User: What surface does this minibinder cover on its target, a DUF3616 domain-containing protein from Methylomonas?

Target: MDRKNYEGSSNVSGAVALDGNYFVVADDEENRLSVFEKGPEQTLNPAIALSRVFDGEIEDGKGCEIDLEGAAAIGNVYFWIGSHSTNKDGERRPSRHRLFALQIQRNATGEFSGQRYGRIYRTLIDDLILDRRFKPYRLDKAVGIAPKASGGLSIEGLAATPEQSLLIGFRNPLAGGTEKNGRLQDAKALIVPLLNPLNLLQGQTATFGDPIELDLGGYGIRDIAWRQGDEYLIVAGPYHANEDRSEKHRLYLWHSNKPTHKPKRLDADLGELNIEAAFFFPGQTDWVELLSDDGDTKGFQCVSVRL

Starting binder: DDDDERETRELLRQVLRWFVDEADDDEDMREAREVVREFRELAESGDPDGPENARELLRRFLRRVRARQ

Folding the sequences together gives this model.
């Protein structure tokens, strides 16, 4: 298990590799993306301001945050998703209802820049409500309930598939289960497949696959990372508040082409690591990169865990 | 215009809630999806009257479906 510290972005969430040497992270406090070089010491703080890339549609300042939580790549198109959550008091935040993409390129002098790919998709939850396959999840109610409350809404996972689709992972709501003592029991985590993300952002109507329900021991999805073939690493954690960290995060390996097989919990000893994002560098299928913001206000950690 | 945006979201929420709770058959579902599609076209048209026309579309739909009970 290797640990590296990075400075210049302290509230990281959502991350994806750009290539074997670079990765990009979202900054929770600002609407920007930061590119980091993989290495033993990092002092770079390159930023891609989303308000510049999406001029007139993404703004900076109070009440404008996207609350980015997930990232995924299809070729050189890098997708980002906001949490779609209310604030902690259940007040709606339309700025968090976004799925969008950038093309990210490195120029001749080594600088990274981002160019928008198509439109910002703002109607995910509405479109799911209008699709009767998702009626059991009551997204019409969840959209107005605080993200860590029972039946609330929080999207925190995003992964691309080899078929150029996106898997959208929900921390909340969970599927099914029975409420006991104020907590859901025996509930499963929800994945929504978005089948046409490239064409969706070019203006087409969203096309969804059937809901996927995963037994993660009652936990919700904190991130999804495509590993290889039909294999995905899933970061799982409680849907509810866990400030004392009494409920530890878990890693699962899931095979999307084997729907009758439960995800396999991995034995990795994560301690009380609070995982904000997971990704793989290209070709490095034996090592997952886990980003953690363990209260350090100057930066974040990247922990490489052998699978 | 914050009040207008809030009213628009509330009207749309009511249409979506009706779809979940009251729509019974394929025709109901088609009507609701068509109304939402037309709403989006009006709201995104660039016409200065588009947003109010979009709100009126939703109001008319809600009046019609509530009259059916």
């Amino acid at each position: 298990m290797d640990r590296k510290n990075y400075e210049g972005s302290s509230n990281v969430s959502g991350a994806v590799a750009l290539d074997g040497n670079y990765f990009v992270v979202a900054d929770d406090e600002e609407n920007r993306l930061s590119v980091f070089e993989k290495g033993p010491e990092q002092t770079l703080n390159p930023a891609i301001a989303l308000s510049r890339v999406f001029d007139g549609e993404i703004e900076d300042g109070k009440g404008c945050e996207i609350d980015l939580e997930g990232a995924a790549a299809i070729g050189n198109v890098y997708f980002w998703i906001g949490s779609h959550s209310t604030n902690k008091d259940g007040e709606r935040r339309p700025s968090r209802h976004r799925l969008f993409a950038l093309q990210i390129q490195r120029n001749a002098t080594g600088e990274f820049s981002g160019q928008r790919y198509g439109r910002i998709y703002r109607t995910l939850i509405d479109d799911l409500i209008l699709d009767r396959r998702f009626k059991p999840y009551r997204l019409d109610k969840a959209v107005g309930i605080a993200p860590k409350a029972s039946g609330g809404l929080s999207i925190e996972g995003l992964a691309a598939t080899p078929e150029q689709s996106l898997l959208i992972g929900f921390r909340n709501p969970l599927a099914g289960g029975t409420e006991k003592n104020g907590r859901l029991q025996d509930a499963k985590a929800l994945i929504v497949p978005l089948l046409n993300p490239l064409n969706l952002l070019q203006g087409q109507t969203a096309t969804f696959g059937d809901p996927i329900e995963l037994d993660l021991g009652g936990y919700g999805i904190r991130d999804i990372a495509w590993r290889q073939g039909d294999e995905y690493l899933i970061v799982a954690g409680p849907y509810h508040a866990n400030e004392d960290r009494s409920e530890k995060h878990r890693l699962y390996l899931w095979h999307s082409n084997k729907p009758t097989h439960k995800p396999k919990r991995l034995d990795a000893d994560l301690g009380e690591l609070n995982i904000e994002a997971a990704f793989f560098f290209p070709g490095q299928t034996d090592w997952v990169e886990l980003l953690s913001d363990d209260g350090d206000t100057k930066g974040f950690q990247c922990v490489s865990v052998r699978l | 215009d914050d009040d207008d945006e809030r009213e628009t979201r509330e009207l749309l929420r009511q249409v979506l809630r009706w779809f979940v709770d009251e729509a019974d058959d394929d025709e109901d579902m088609r009507e609701a999806r068509e109304v939402v599609r037309e709403f989006r076209e009006l709201a995104e048209s660039g016409d200065p009257d588009g947003p109010e026309n979009a709100r009126e579309l939703l109001r008319r739909f809600l009046r019609r479906v509530r009259a059916r009970q």

Model: Its first two helices lie across a patch of short helices and loops, where the target's hydrophobic I129 and L130 sit among acidic D126, D127 and D140 and basic R132, K135 and R138. All structures and binding effects here are model predictions, not experimental findings. Each trial mutates the incumbent, the best binder so far, and only an improvement is carried forward.

User: The first trial is R17E+R40L. Binder R17 forms a salt bridge with target D140, close to R138, while R40 bridges to D127 and rests against T123. Does this improve binding?

Model: No, predicted binding is far worse, and the model cannot place the binder reliably. Each mutation removes a positive partner for a target aspartate, so either could be responsible.

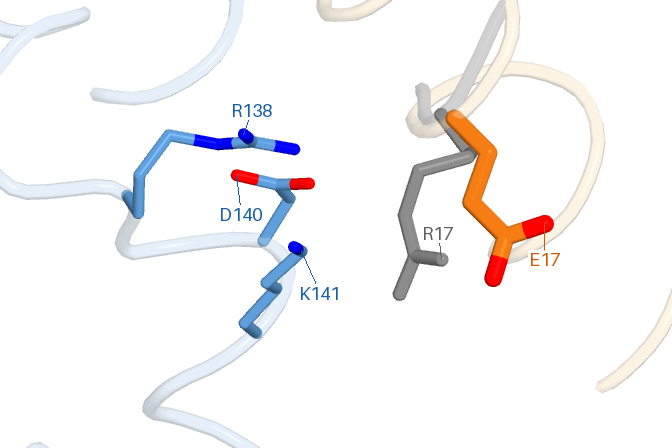
R17E overlaid on the earlier pose near target R138, D140 and K141, with the old side chain gray, the new one orange and the target's residues blue. Each close-up shows one of several predicted models, with close polar atoms joined by dashes; some don't hold up in repeat predictions, and the text doesn't count them.

User: Binder M29, on the second helix, lies against target R132. Does the M29E variant lose affinity?

Model: No, it gains predicted affinity and becomes the incumbent. Glutamate keeps the packing against R132 and adds a salt bridge, probably suiting this positive neighbor better than neutral methionine does.

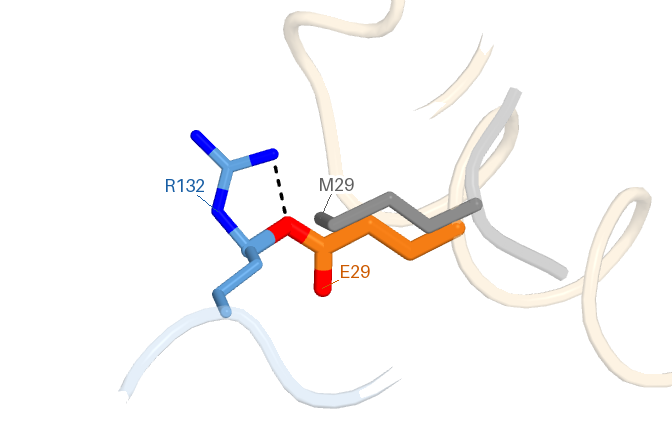
M29E beside target R132.

User: Is R40Q, at the binder arginine touching target T123 and D127, worth synthesizing for tighter binding?

Model: No, it is expected to bind far worse, with no dependable pose. Glutamine is polar but shorter and uncharged, so losing the salt bridge to D127 is the likely cause.

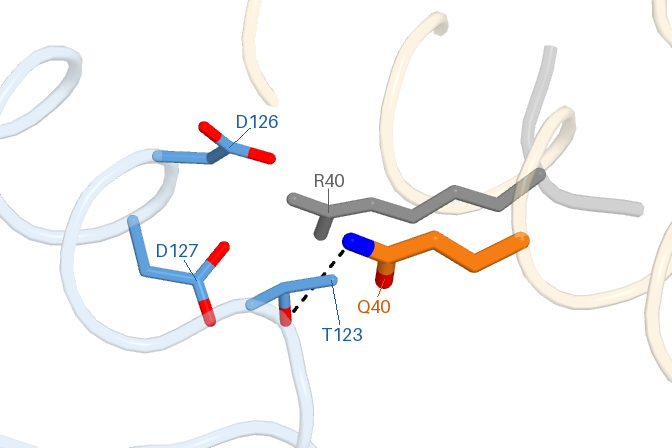
R40Q with target T123, D126 and D127.

User: Binder V20, on the first helix, nestles against target R138 and D140. Is V20K a neutral change?

Model: No, it is predicted to be highly detrimental, leaving the binding mode uncertain. Lysine might pair with D140, but it plausibly fits poorly where compact valine sat, and it brings positive charge near K135 and R138.

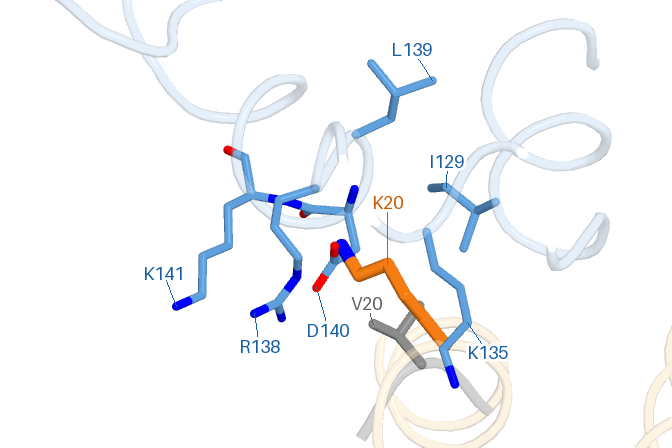
V20K superimposed on the earlier pose, near target I129, K135, R138 and D140.

User: Next is D1S+V35T+A43M, at the binder's N-terminus and in its second helix. None of these residues steadily touches the target. Is this a better binder than the incumbent?

Model: Yes, it is predicted to be far better, and it takes over. The new residues make no steady contact either, although binder E29 gains a salt bridge to target K135. An indirect effect on helix positioning is possible, but the contacts don't explain such a large gain or single out a mutation.

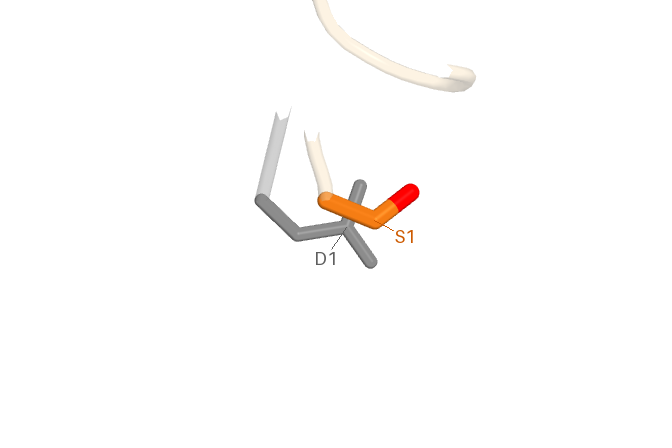
D1S, with no target residue near enough to be drawn.

User: Binder L16 sits against target D126, I129 and L130. How would L16Y change the interaction?

Model: It would weaken it, according to the model. Tyrosine keeps those neighbors and hydrogen-bonds to D126. Elsewhere, binder R33 gains a bridge to target D131, but E29 approaches that same acid and loses its bridge to K135. The larger ring may shift how the helices sit.

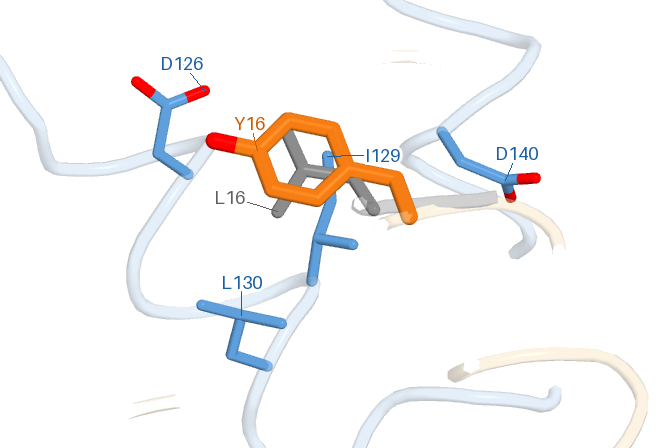
L16Y among target D126, I129, L130 and D140.

User: Binder D21 pairs with target R138, loop residue D24 has no steady partner, and R40 pairs with D127. Does D21Y+D24W+R40Y improve binding?

Model: No, computed binding drops sharply and no convincing pose emerges. The aromatic rings cannot form the lost salt bridges. Since changing R40 alone was already damaging, this says little about positions 21 and 24.

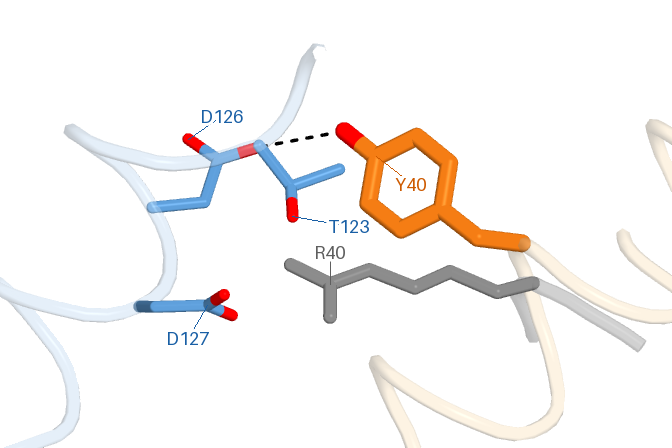
R40Y with target T123, D126 and D127.

User: L16K+R17Q replaces the binder leucine on target D126, I129 and L130, and the arginine paired with D140. Does it lose affinity?

Model: Yes, predicted affinity falls. K16 bridges to D126 but leaves L130, Q17 only grazes D140, and binder D21 loses its bridge to R138. The mutations can't be separated, but as with tyrosine, a new polar bond from position 16 brings no net gain.

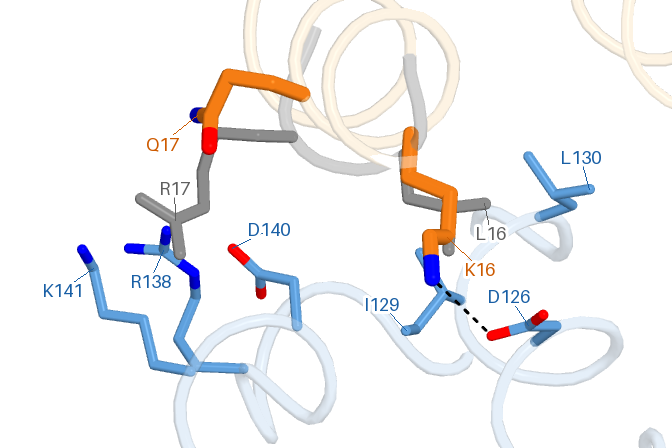
L16K+R17Q facing target D126, I129, L130, R138 and D140.

User: Binder R17 still pairs with target D140, next to R138. Is R17T worth synthesizing?

Model: Yes, likely so: predicted binding improves, making this the incumbent. Threonine hydrogen-bonds to D140, while binder R9 gains a bridge to target D126 and V20 settles against K135. A short, neutral side chain probably keeps hold of D140 without being repelled by R138.

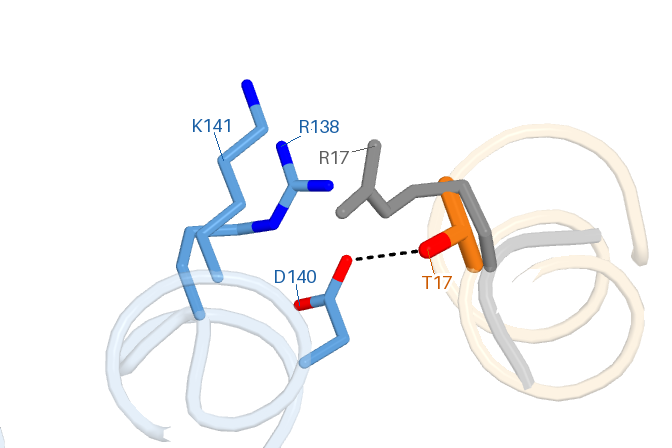
R17T near target R138, D140 and K141.

User: In this incumbent, binder R40 still contacts target T123 and D127. Is R40Q neutral here?

Model: No, the model finds it very detrimental. Glutamine touches T123 but loses the D127 bridge. Binder R9, T17 and V20 also let go of target D126, D140 and K135, respectively, suggesting that R40 steadies the whole interface.

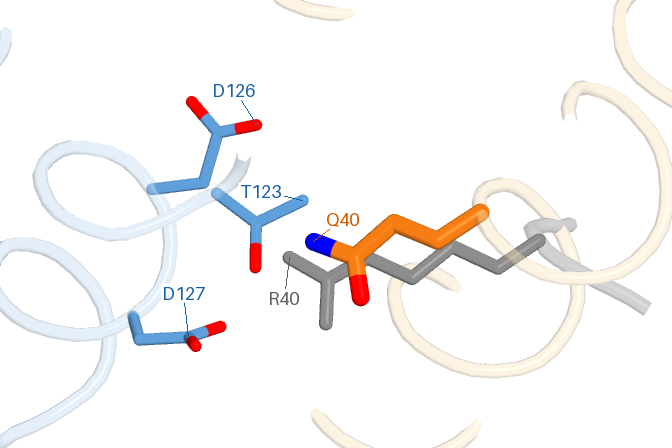
R40Q beside target T123, D126 and D127.

User: Binder A23, in the loop after the first helix, makes a backbone hydrogen bond to target K135. Is A23S the better binder?

Model: No, it is predicted to be much poorer. That bond survives, but binder R9, T17 and E29 lose their polar links to target D126, D140 and K135, respectively. Serine may disturb the turn between the helices, though its own contacts offer no explanation.

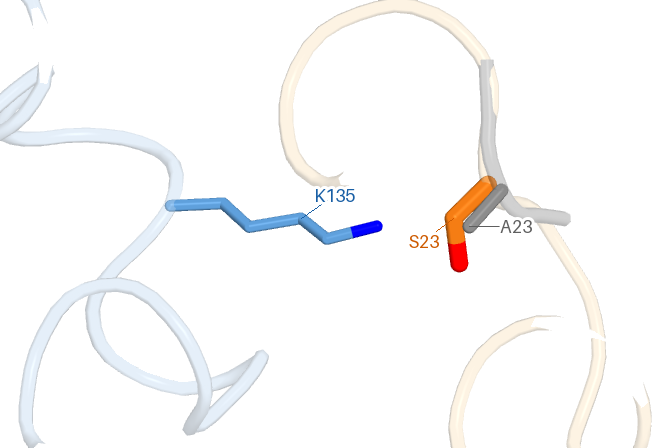
A23S next to target K135.

User: Binder R13 on the first helix and R64 on the third have no steady target contacts in the incumbent. How would R13S+R64E change the interaction?

Model: It would strengthen it in the prediction, so both mutations are kept. Neither new residue steadily touches the target, which leaves the gain unexplained. R13 lay near target R92 in the starting design, so less positive charge might help, but neither mutation is tested alone.

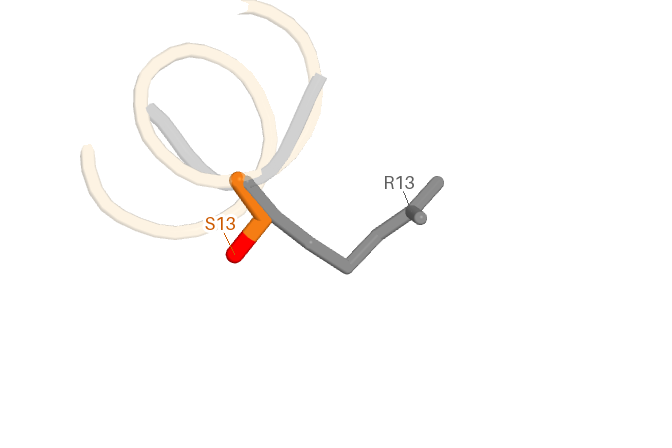
R13S, with no target residue within drawing range.

User: Binder D26, early in the second helix, forms a salt bridge with target R132. Does D26L improve binding?

Model: No, predicted binding stays about the same, so D26 remains. Leucine only brushes R132. The lost bridge may be offset because binder R33 no longer sits near that like charge, and E29 still pairs with it.

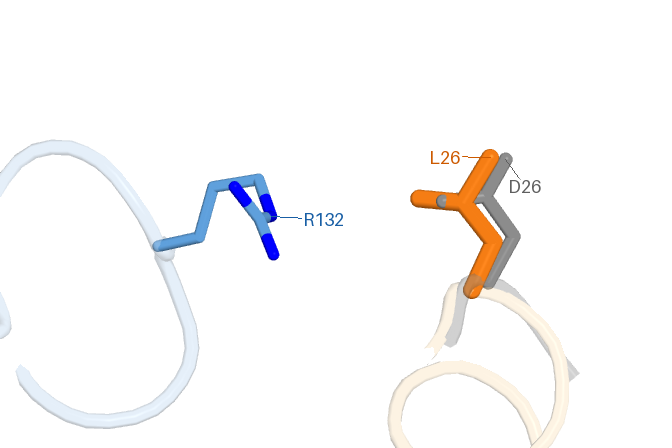
D26L beside target R132.

User: Binder R9 touches target R92 and bridges to D126, F19 lies on I129, L130 and K135, and V20 meets K135, R138 and D140. Does R9Y+F19Y+V20Y lose affinity?

Model: Yes, the predicted loss is large. Y9 rests on R92 and P94 without the D126 bridge. Y19 and Y20 hydrogen-bond to the target backbone at L130 and I129, respectively, but binder D26 loses its bridge to R132 and E29 its bridge to K135. The added bulk may displace the helices, though no single tyrosine can be blamed.

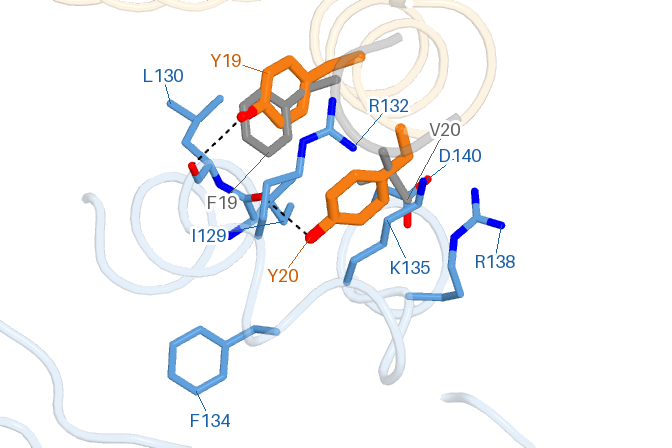
V20Y and F19Y among target I129, L130, R132, K135, R138 and D140.

User: Besides F19 on target I129, L130 and K135, the binder has D21 bridging to R138, and E29 to R132 and K135. Is F19S+D21Q+E29S worth synthesizing?

Model: No, it probably binds far worse. S19 and Q21 hardly reach their partners, and S29 touches R132 without any salt bridge. Binder R9 and T17 lose their contacts too. Stripping hydrophobic packing and charge pairing together is the likely cause, with each mutation's share unknown.

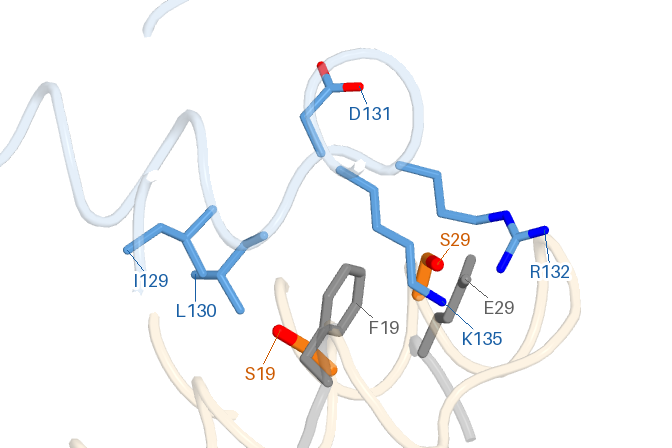
F19S and E29S near target I129, L130, R132 and K135.

User: Which design comes out best, and what does this target want?

Model: The best carries D1S+R13S+R17T+M29E+V35T+A43M+R64E. It is predicted to bind far better than the start, with a confidently modelled interface.

Final binder: SDDDERETRELLSQVLTWFVDEADDDEDEREARETVREFRELMESGDPDGPENARELLRRFLREVRARQ

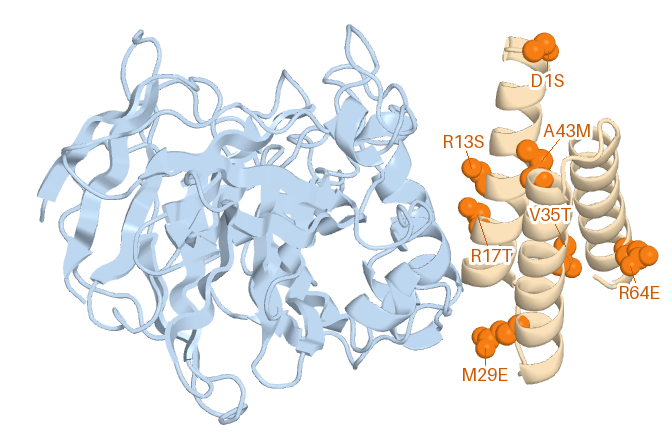
The final complex, with the target pale blue, the binder pale orange and side chains changed from the start as orange spheres.

The predictions favor a hydrophobic center ringed by matched charges. Binder L16, F19 and V36 cover the target's I129 and L130 patch, with compact V20 alongside. Arginine at 40, paired with target D127, is the clearest requirement, since every variant replacing it fares far worse. Glutamate at 29 suits target R132 and K135, and small, neutral threonine at 17 suits D140 beside R138. Binder R9 and D21 pair with target D126 and R138, though neither is tested alone, while the D26 bridge appears dispensable.

The predictions argue against tyrosine at 16, lysine at 20 and serine at 23, and less conclusively against lysine at 16 or added bulk at 19 and 20. They also favor exploring positions away from the interface, which can matter without touching the target.